Student: The target is a VOC domain-containing protein: MTGRVVHFEVPFDDADRAKAFYQEAFGWKVEEFPGMDYTIVSSGPTSDQGPTESGYINGGMAPRDAERAFKAPVIVIDVESIDDALKKIGELGGKTAVEKQPVADMGFAAYFTDPEGNVMGLWETAKS

The starting nanobody, numbered sequentially, is: DVQLVESGGGLVHPGGSLRLSCAASGRTSSILATGWFRQAPGKDREFVAAINSGSGKTYYADSVQGRFTISRDNDKNSVYLQMNSLKPEDTAVYYCAAFAPNPGSSGYGYYIYWGRGTQVTVSS

This is the structural model for those sequences.
Amino acid sequence: MTGRVVHFEVPFDDADRAKAFYQEAFGWKVEEFPGMDYTIVSSGPTSDQGPTESGYINGGMAPRDAERAFKAPVIVIDVESIDDALKKIGELGGKTAVEKQPVADMGFAAYFTDPEGNVMGLWETAKS
Amino acid sequence: DVQLVESGGGLVHPGGSLRLSCAASGRTSSILATGWFRQAPGKDREFVAAINSGSGKTYYADSVQGRFTISRDNDKNSVYLQMNSLKPEDTAVYYCAAFAPNPGSSGYGYYIYWGRGTQVTVSS
Repeated sequence: MTGRVVHFEVPFDDADRAKAFYQEAFGWKVEEFPGMDYTIVSSGPTSDQGPTESGYINGGMAPRDAERAFKAPVIVIDVESIDDALKKIGELGGKTAVEKQPVADMGFAAYFTDPEGNVMGLWETAKS
Repeated sequence: DVQLVESGGGLVHPGGSLRLSCAASGRTSSILATGWFRQAPGKDREFVAAINSGSGKTYYADSVQGRFTISRDNDKNSVYLQMNSLKPEDTAVYYCAAFAPNPGSSGYGYYIYWGRGTQVTVSS
């Protein structure tokens, strides 16, 4: 559960070009919804509960955003508490890149920079 | 865990009007946007209109701009499509769609949930 990679995000400059590339190269299912600045990516068989076969991770694509440090692909790591994780990350030489934000009523996301300079995502599922 | 049910389709003469309804159930508070797509026989599904759940901002395909209006009633978890000045080219199955996150047991993601569709036929 905790520390598991659960999602990936790929930045683009040209949405149609990125969609075509990943569909043609790897057979990804790429879905867009006008009005949402987020492109859904399924890398394999998927239900409304996520990937249905082990070894697949789903993700998304979104515009490159230097203000949010979204300049390169990001993996997203599942944690019990973003607050606790960011504190520990700080003690270990990382730092917060994007503060904890709610995602609807389903959970929270944040981003950090590791000591190597990579930006990584964090996910915390909301308690019901 | 998001379910969408469309209603309001039917047969109408050119120039007429119809109002489509989409009732959402399940995890409706997670929905970030709701919209309508349509598919005519032999054609790909195409975007019609959408409304963002947070901002209430609306989006329309060029082919329906000025004729169709999307609106919502948050108390009823419903989204509506008012279709005016209907043309034979508007004949299609209309699908309600919702964009929402899903934390799922195998990982979180975003998904589009689809209704079963409702037929709109514009014919003299």

Tutor: Every structure and binding effect here is a computed prediction, not a measurement.

Student: The first trial makes Ser106Asp, Gly107Ser and Tyr110Phe in the binder's CDR3, where Tyr110 lies against target Tyr38, Ile40 and Val103. True or false: this strengthens binding.

Tutor: True, predicted binding improves, and this becomes the parent. Phe110 keeps those contacts, suggesting the hydroxyl is dispensable, though no single mutation can be credited.

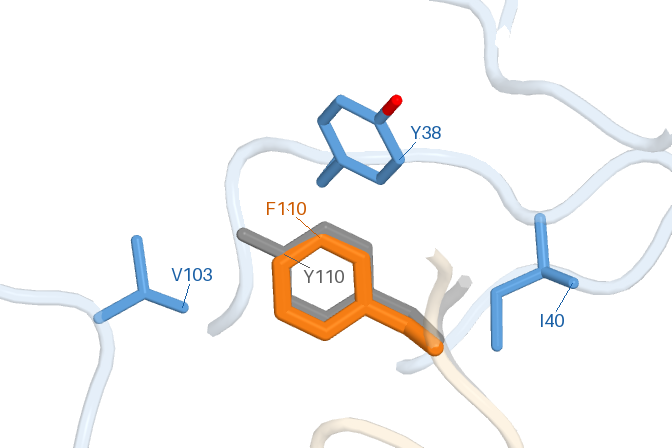
Tyr110Phe, old side chain gray and new orange, with target Tyr38, Ile40 and Val103 in blue. Dashes in these pictures mark polar contacts in a single prediction; the description keeps to bonds found in a majority of the models.

Student: In CDR3, Phe99 touches target Phe33, Met36, Tyr38 and Ile40, while Tyr108 meets target His7, Val76 and Trp123. What do Phe99Tyr and Tyr108Phe do to affinity?

Tutor: They raise predicted affinity, giving a new parent. Tyr99 hydrogen-bonds to the target's Tyr38 backbone, plausibly anchoring a ring that already suits this hydrophobic patch. Phe108 trades target Val76 for Val103.

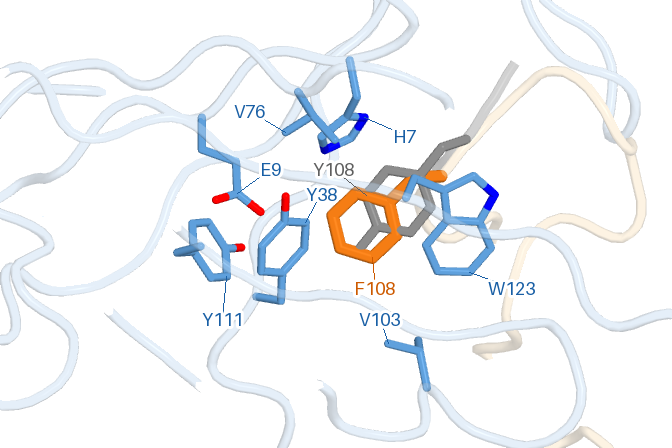
Tyr108Phe with target His7, Val76, Val103 and Trp123.

Student: CDR1's Leu32 touches target Met36, and CDR3's Tyr113 hydrogen-bonds to target Asp48. Would Leu32Gly, Tyr99Phe and Tyr113Phe be a gain or a loss?

Tutor: A predicted loss, so the parent stays. Both tyrosines' hydrogen bonds vanish and Gly32 hardly reaches Met36; each could contribute.

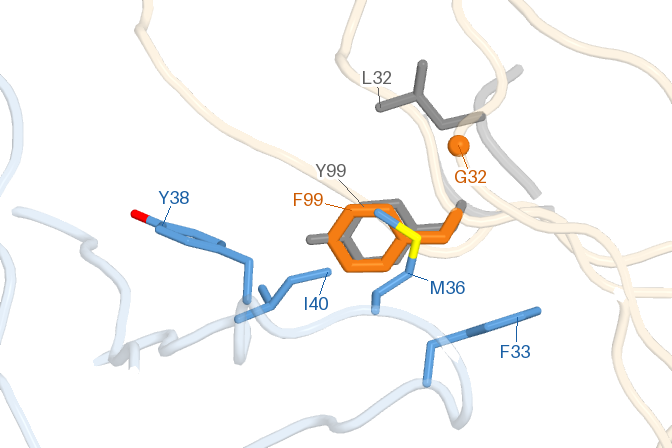
Tyr99Phe and Leu32Gly with target Phe33, Met36, Tyr38 and Ile40.

Student: Tyr99Leu and Phe108Tyr change the residues facing target Tyr38 and His7, respectively. Does the pair favour binding or disfavour it?

Tutor: It strongly disfavours modelled binding. Tyr108 keeps its predecessor's contacts, whereas Leu99 loses target Tyr38 and Ile40, making the shorter leucine the likelier cause.

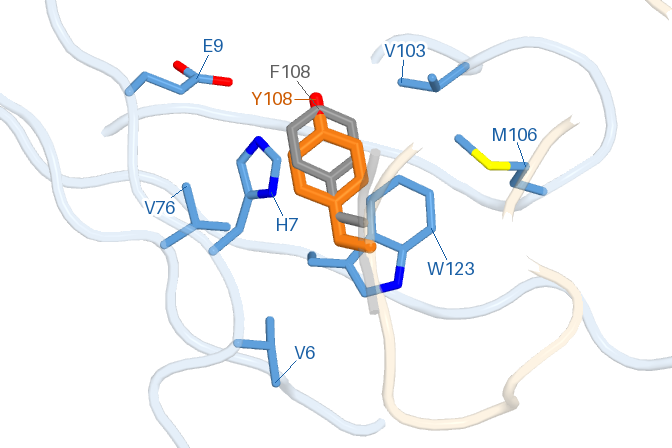
Phe108Tyr with target His7, Val76, Val103 and Trp123.

Student: Binder Gly35 and Ala98 graze target Phe33, Gly109 grazes target His7, and Arg27 has no lasting partner. Does the Arg27Lys, Gly35Arg, Ala98Gly and Gly109Ala variant lose affinity?

Tutor: Yes, predicted affinity falls sharply. No reliable bound arrangement emerges, so contacts cannot explain it; replacing the glycines may cause crowding.

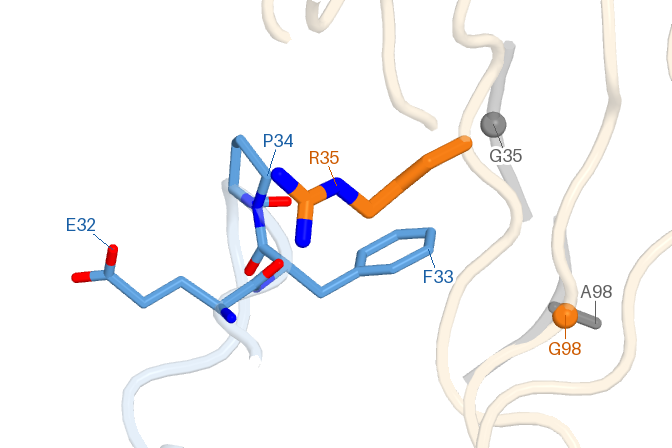
Gly35Arg and Ala98Gly, overlaid on the parent's pose, with target Glu32, Phe33 and Pro34.

Student: Binder Tyr111 rests on target Ser47 and Asp48, Tyr99 bonds to target Tyr38, and Ser29 is unengaged. True or false: Ser29Tyr, Tyr99Phe and Tyr111Thr strengthen binding.

Tutor: False; predicted binding gets much weaker. Phe99 lacks the hydrogen bond and Thr111 leaves both partners. These losses apparently outweigh a new salt bridge from binder Arg27 to target Asp105.

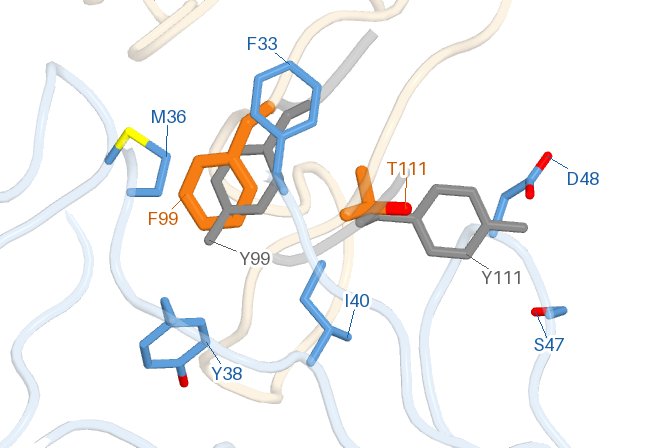
Tyr99Phe and Tyr111Thr with target Tyr38, Ile40, Ser47 and Asp48.

Student: Binder Phe110 touches target Tyr38 and Ile40; binder Ile112 touches target Glu31, Phe33 and Ile40. Tell me what Gly35Pro, Phe110Met and Ile112Val do to affinity.

Tutor: They greatly lower computed affinity, and the binder shifts. Met110 leaves Tyr38 for target Phe33 and Met36, while Val112 retains only Phe33. Shape seems to matter beyond hydrophobicity, though proline may also distort CDR1.

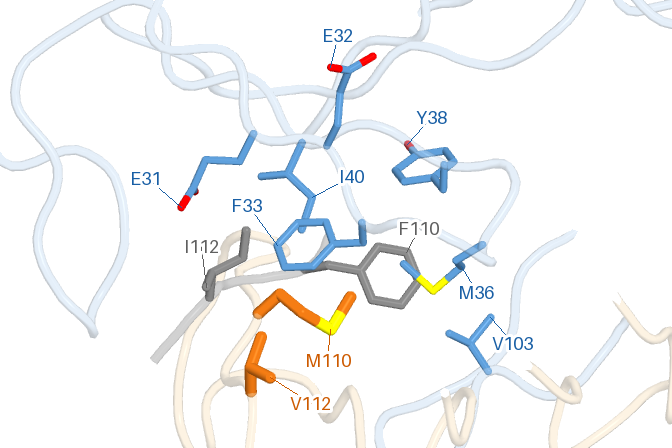
Phe110Met and Ile112Val with target Glu31, Phe33, Tyr38 and Ile40.

Student: Binder Ala97 skims target Phe33, Ser107 skims target Gln49, and Phe108 contacts target His7, Val103 and Trp123. Would Ala97Pro, Ser107Glu and Phe108Met be a gain or a loss?

Tutor: Neither, by prediction, so the parent stays. Pro97 settles against Phe33, and Met108 retains His7 and Trp123, suggesting flexible methionine can stand in for the ring here.

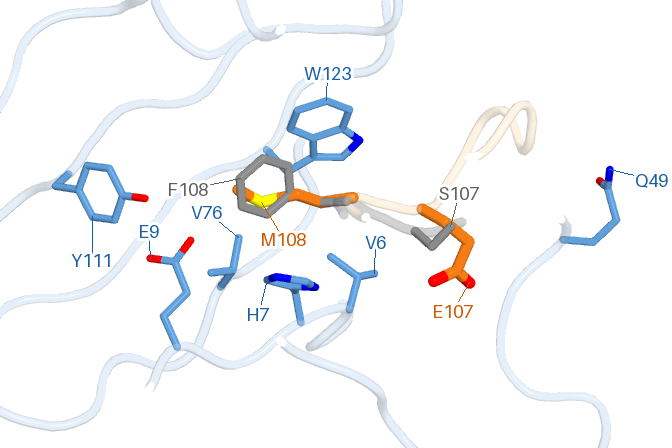
Phe108Met and Ser107Glu with target His7, Gln49, Val76 and Trp123.

Student: Ala98Pro, Phe108Ile and Gly109His replace that same ring and two small residues brushing target Phe33 and His7. Do they favour binding or disfavour it?

Tutor: They heavily disfavour predicted binding. His109 reaches target Ile40 and Asn58, but binder Tyr99 loses its hydrogen bond. Adding proline and removing glycine may reshape CDR3.

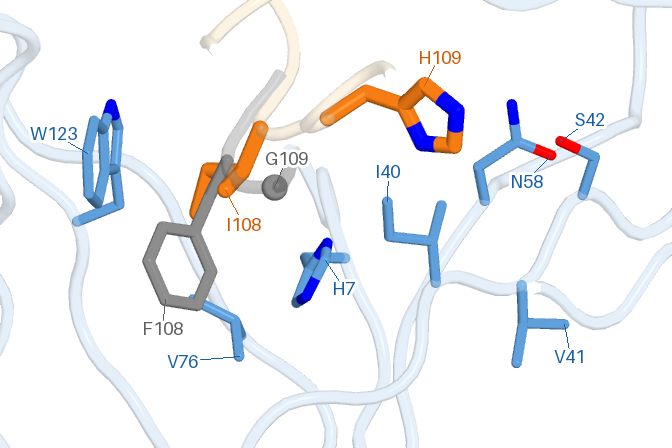
Phe108Ile and Gly109His with target His7, Ile40, Asn58 and Trp123.

Student: Binder Pro103 and Tyr111 touch target Asp48, and Asp106 forms a salt bridge with target Arg4. Does the Pro103Arg, Asp106Glu and Tyr111Leu variant lose affinity?

Tutor: Yes, some predicted affinity is lost. Glu106 keeps the bridge, but Leu111 misses target Ser47, and binder Asp1 and Tyr113 stop hydrogen-bonding to Asp48. Arg103's new backbone bond there apparently cannot compensate.

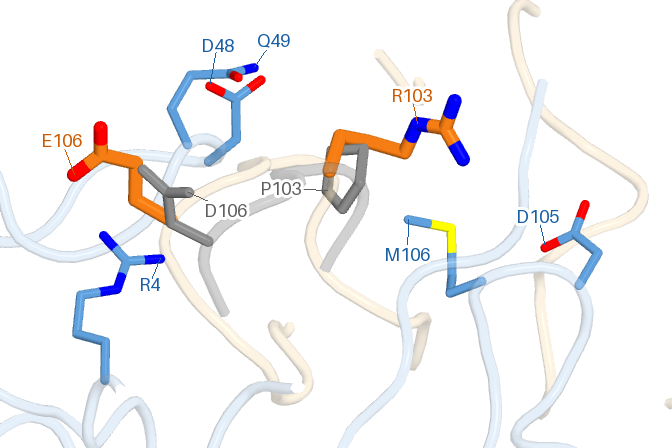
Asp106Glu and Pro103Arg with target Arg4 and Asp48.

Student: CDR2's Tyr59 lies against target Gly35. True or false: Tyr59Arg, together with Asp106Ser, Gly109Ala and Ile112Leu in CDR3, strengthens binding.

Tutor: False; expected binding is far weaker. The binder cannot be placed with confidence, leaving the cause open, though Gly109Ala also featured in the earlier unplaceable variant.

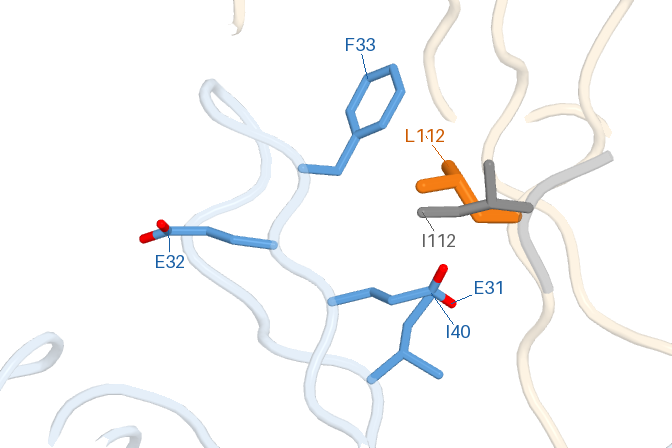
Ile112Leu with target Glu31, Phe33 and Ile40.

Student: What do Tyr59Asn, facing target Gly35, and Phe110Trp, facing target Tyr38 and Ile40, do to affinity?

Tutor: They lower predicted affinity substantially. Asn59 gives up the Gly35 contact, while Trp110 keeps its partners and adds target Val103. Either the missing CDR2 ring or tryptophan's bulk could be responsible.

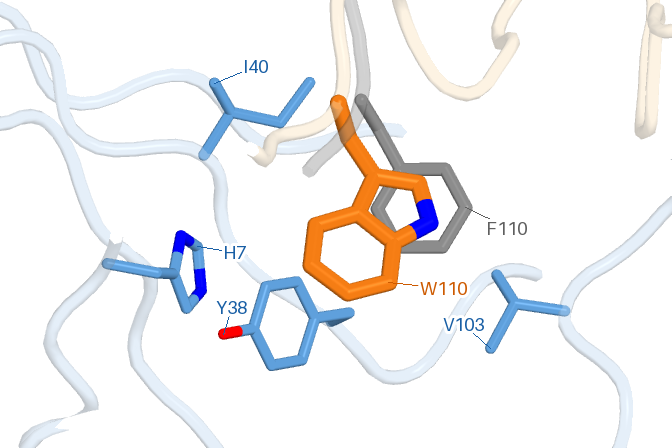
Phe110Trp with target Tyr38, Ile40 and Val103.

Student: Binder Pro103 meets target Asp48, Asp106 pairs with target Arg4, and Ser107 and Phe108 sit by target Trp123. Would Pro103Ala, Asp106Ser, Ser107Gly and Phe108Tyr be a gain or a loss?

Tutor: A predicted gain, and the new parent. Ala103 makes a backbone-to-backbone hydrogen bond with Asp48, which proline cannot do as a donor. Tyr108 hydrogen-bonds to target Glu9 and touches target Met106. Together these may outweigh losing the salt bridge and the backbone bond to target His7.

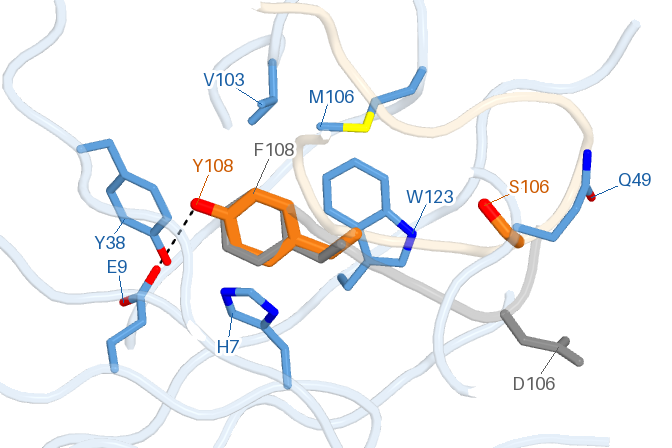
Phe108Tyr and Asp106Ser with target Glu9, Gln49, Met106 and Trp123.

Student: Binder Ile112 still covers target Glu31, Phe33 and Ile40, and Tyr113 bonds to target Asp48. Do Ile112Ser and Tyr113Pro favour binding or disfavour it?

Tutor: They strongly disfavour computed binding. Small, polar Ser112 scarcely reaches its patch and Pro113 disengages, probably costing both hydrophobic burial and a polar anchor.

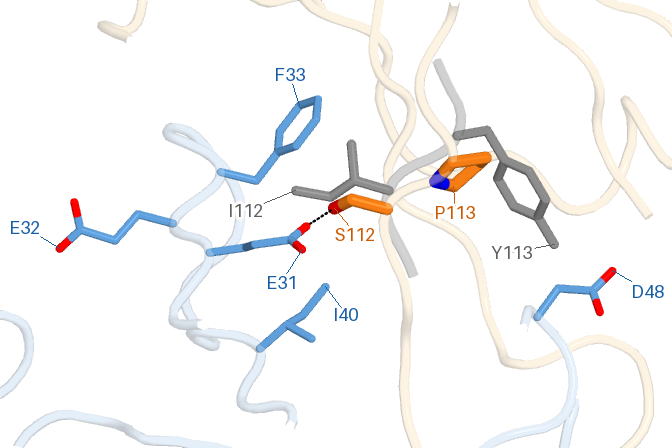
Ile112Ser and Tyr113Pro with target Phe33, Ile40 and Asp48.

Student: CDR1's Ala33 nestles against target Phe33 and Met36, while binder Phe110 and Ile112 share target Ile40. Does the Ala33Met, Phe110Leu and Ile112Tyr variant lose affinity?

Tutor: Yes, a great deal in the prediction, with no trustworthy complex. Overfilling at binder positions 33 and 112 is plausible but unconfirmed.

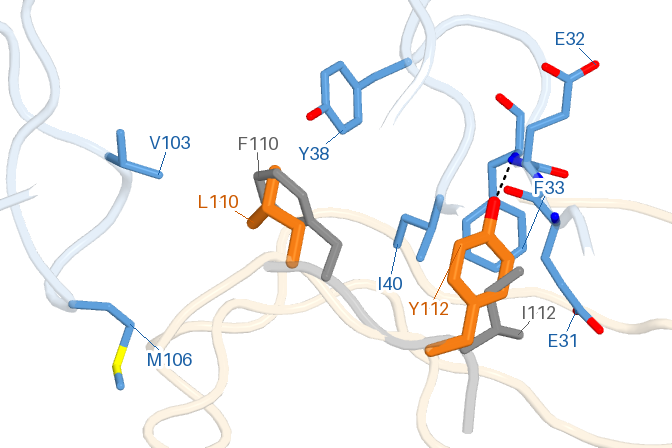
Ile112Tyr and Phe110Leu with target Phe33, Tyr38 and Ile40.

Student: Binder Arg27 lacks a stable contact, and Ala97 just reaches target Phe33. State whether Arg27Lys with Ala97Tyr is favourable or unfavourable.

Tutor: Very unfavourable for predicted binding, and the binder's placement is uncertain. Proline was tolerated at 97, so tyrosine may simply be too large, although Arg27Lys cannot be cleared.

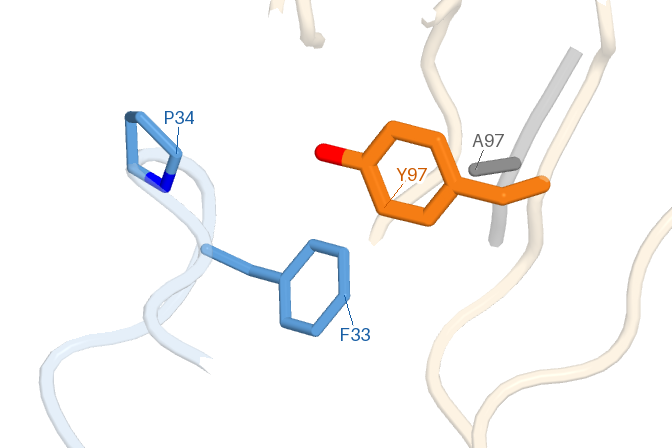
Ala97Tyr with target Phe33 and Pro34.

Student: Binder Gly109 brushes target His7 and Met106, and Ile112 sits on target Phe33 and Ile40. True or false: Gly109Met and Ile112Lys strengthen binding.

Tutor: False; modelled binding weakens greatly, without a dependable pose. Methionine may crowd the loop, and lysine would bring charge onto a largely hydrophobic patch.

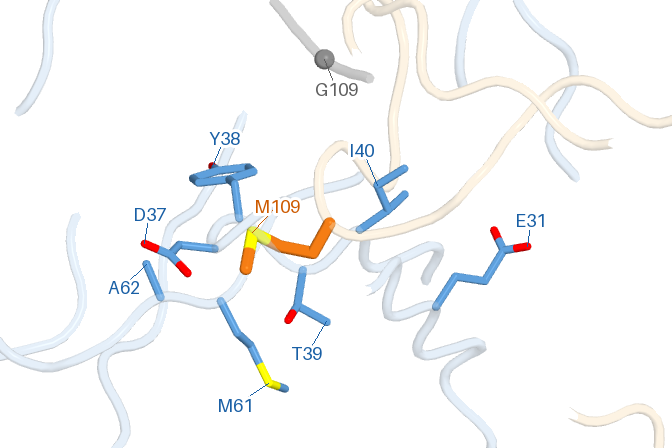
Gly109Met, overlaid on the parent's pose, with target Tyr38, Thr39 and Ile40.

Student: Which design is best overall?

Tutor: The one from the trial introducing Pro103Ala, predicted to bind far better than the start. After reversions, its net mutations are Phe99Tyr, Pro103Ala and Tyr110Phe: DVQLVESGGGLVHPGGSLRLSCAASGRTSSILATGWFRQAPGKDREFVAAINSGSGKTYYADSVQGRFTISRDNDKNSVYLQMNSLKPEDTAVYYCAAYAPNAGSSGYGFYIYWGRGTQVTVSS

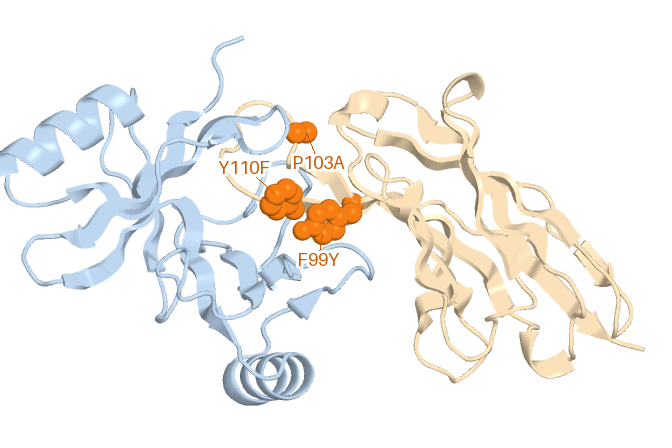
The final complex, target pale blue and binder pale orange, with side chains differing from the start as orange spheres.

Student: What does this target want from a binder?

Tutor: The predictions favour closely fitted hydrophobic side chains over target Phe33, Met36, Tyr38 and Ile40: binder Tyr99, with its hydrogen-bonding hydroxyl, Phe110 and Ile112, supported by Leu32, Ala33, Tyr59 and framework Phe37 and Phe47. Binder position 108 accepts an aromatic ring or methionine against target His7 and Trp123, and tyrosine can also reach target Glu9. Around target Asp48, they favour binder Ala103's backbone and tyrosines at 111 and 113.

They disfavour variants that replace binder Gly35, Gly109 or Ile112, remove Tyr99's hydroxyl, or put bulky residues at 33 or 97. Because the mutations come in groups, each preference remains an inference.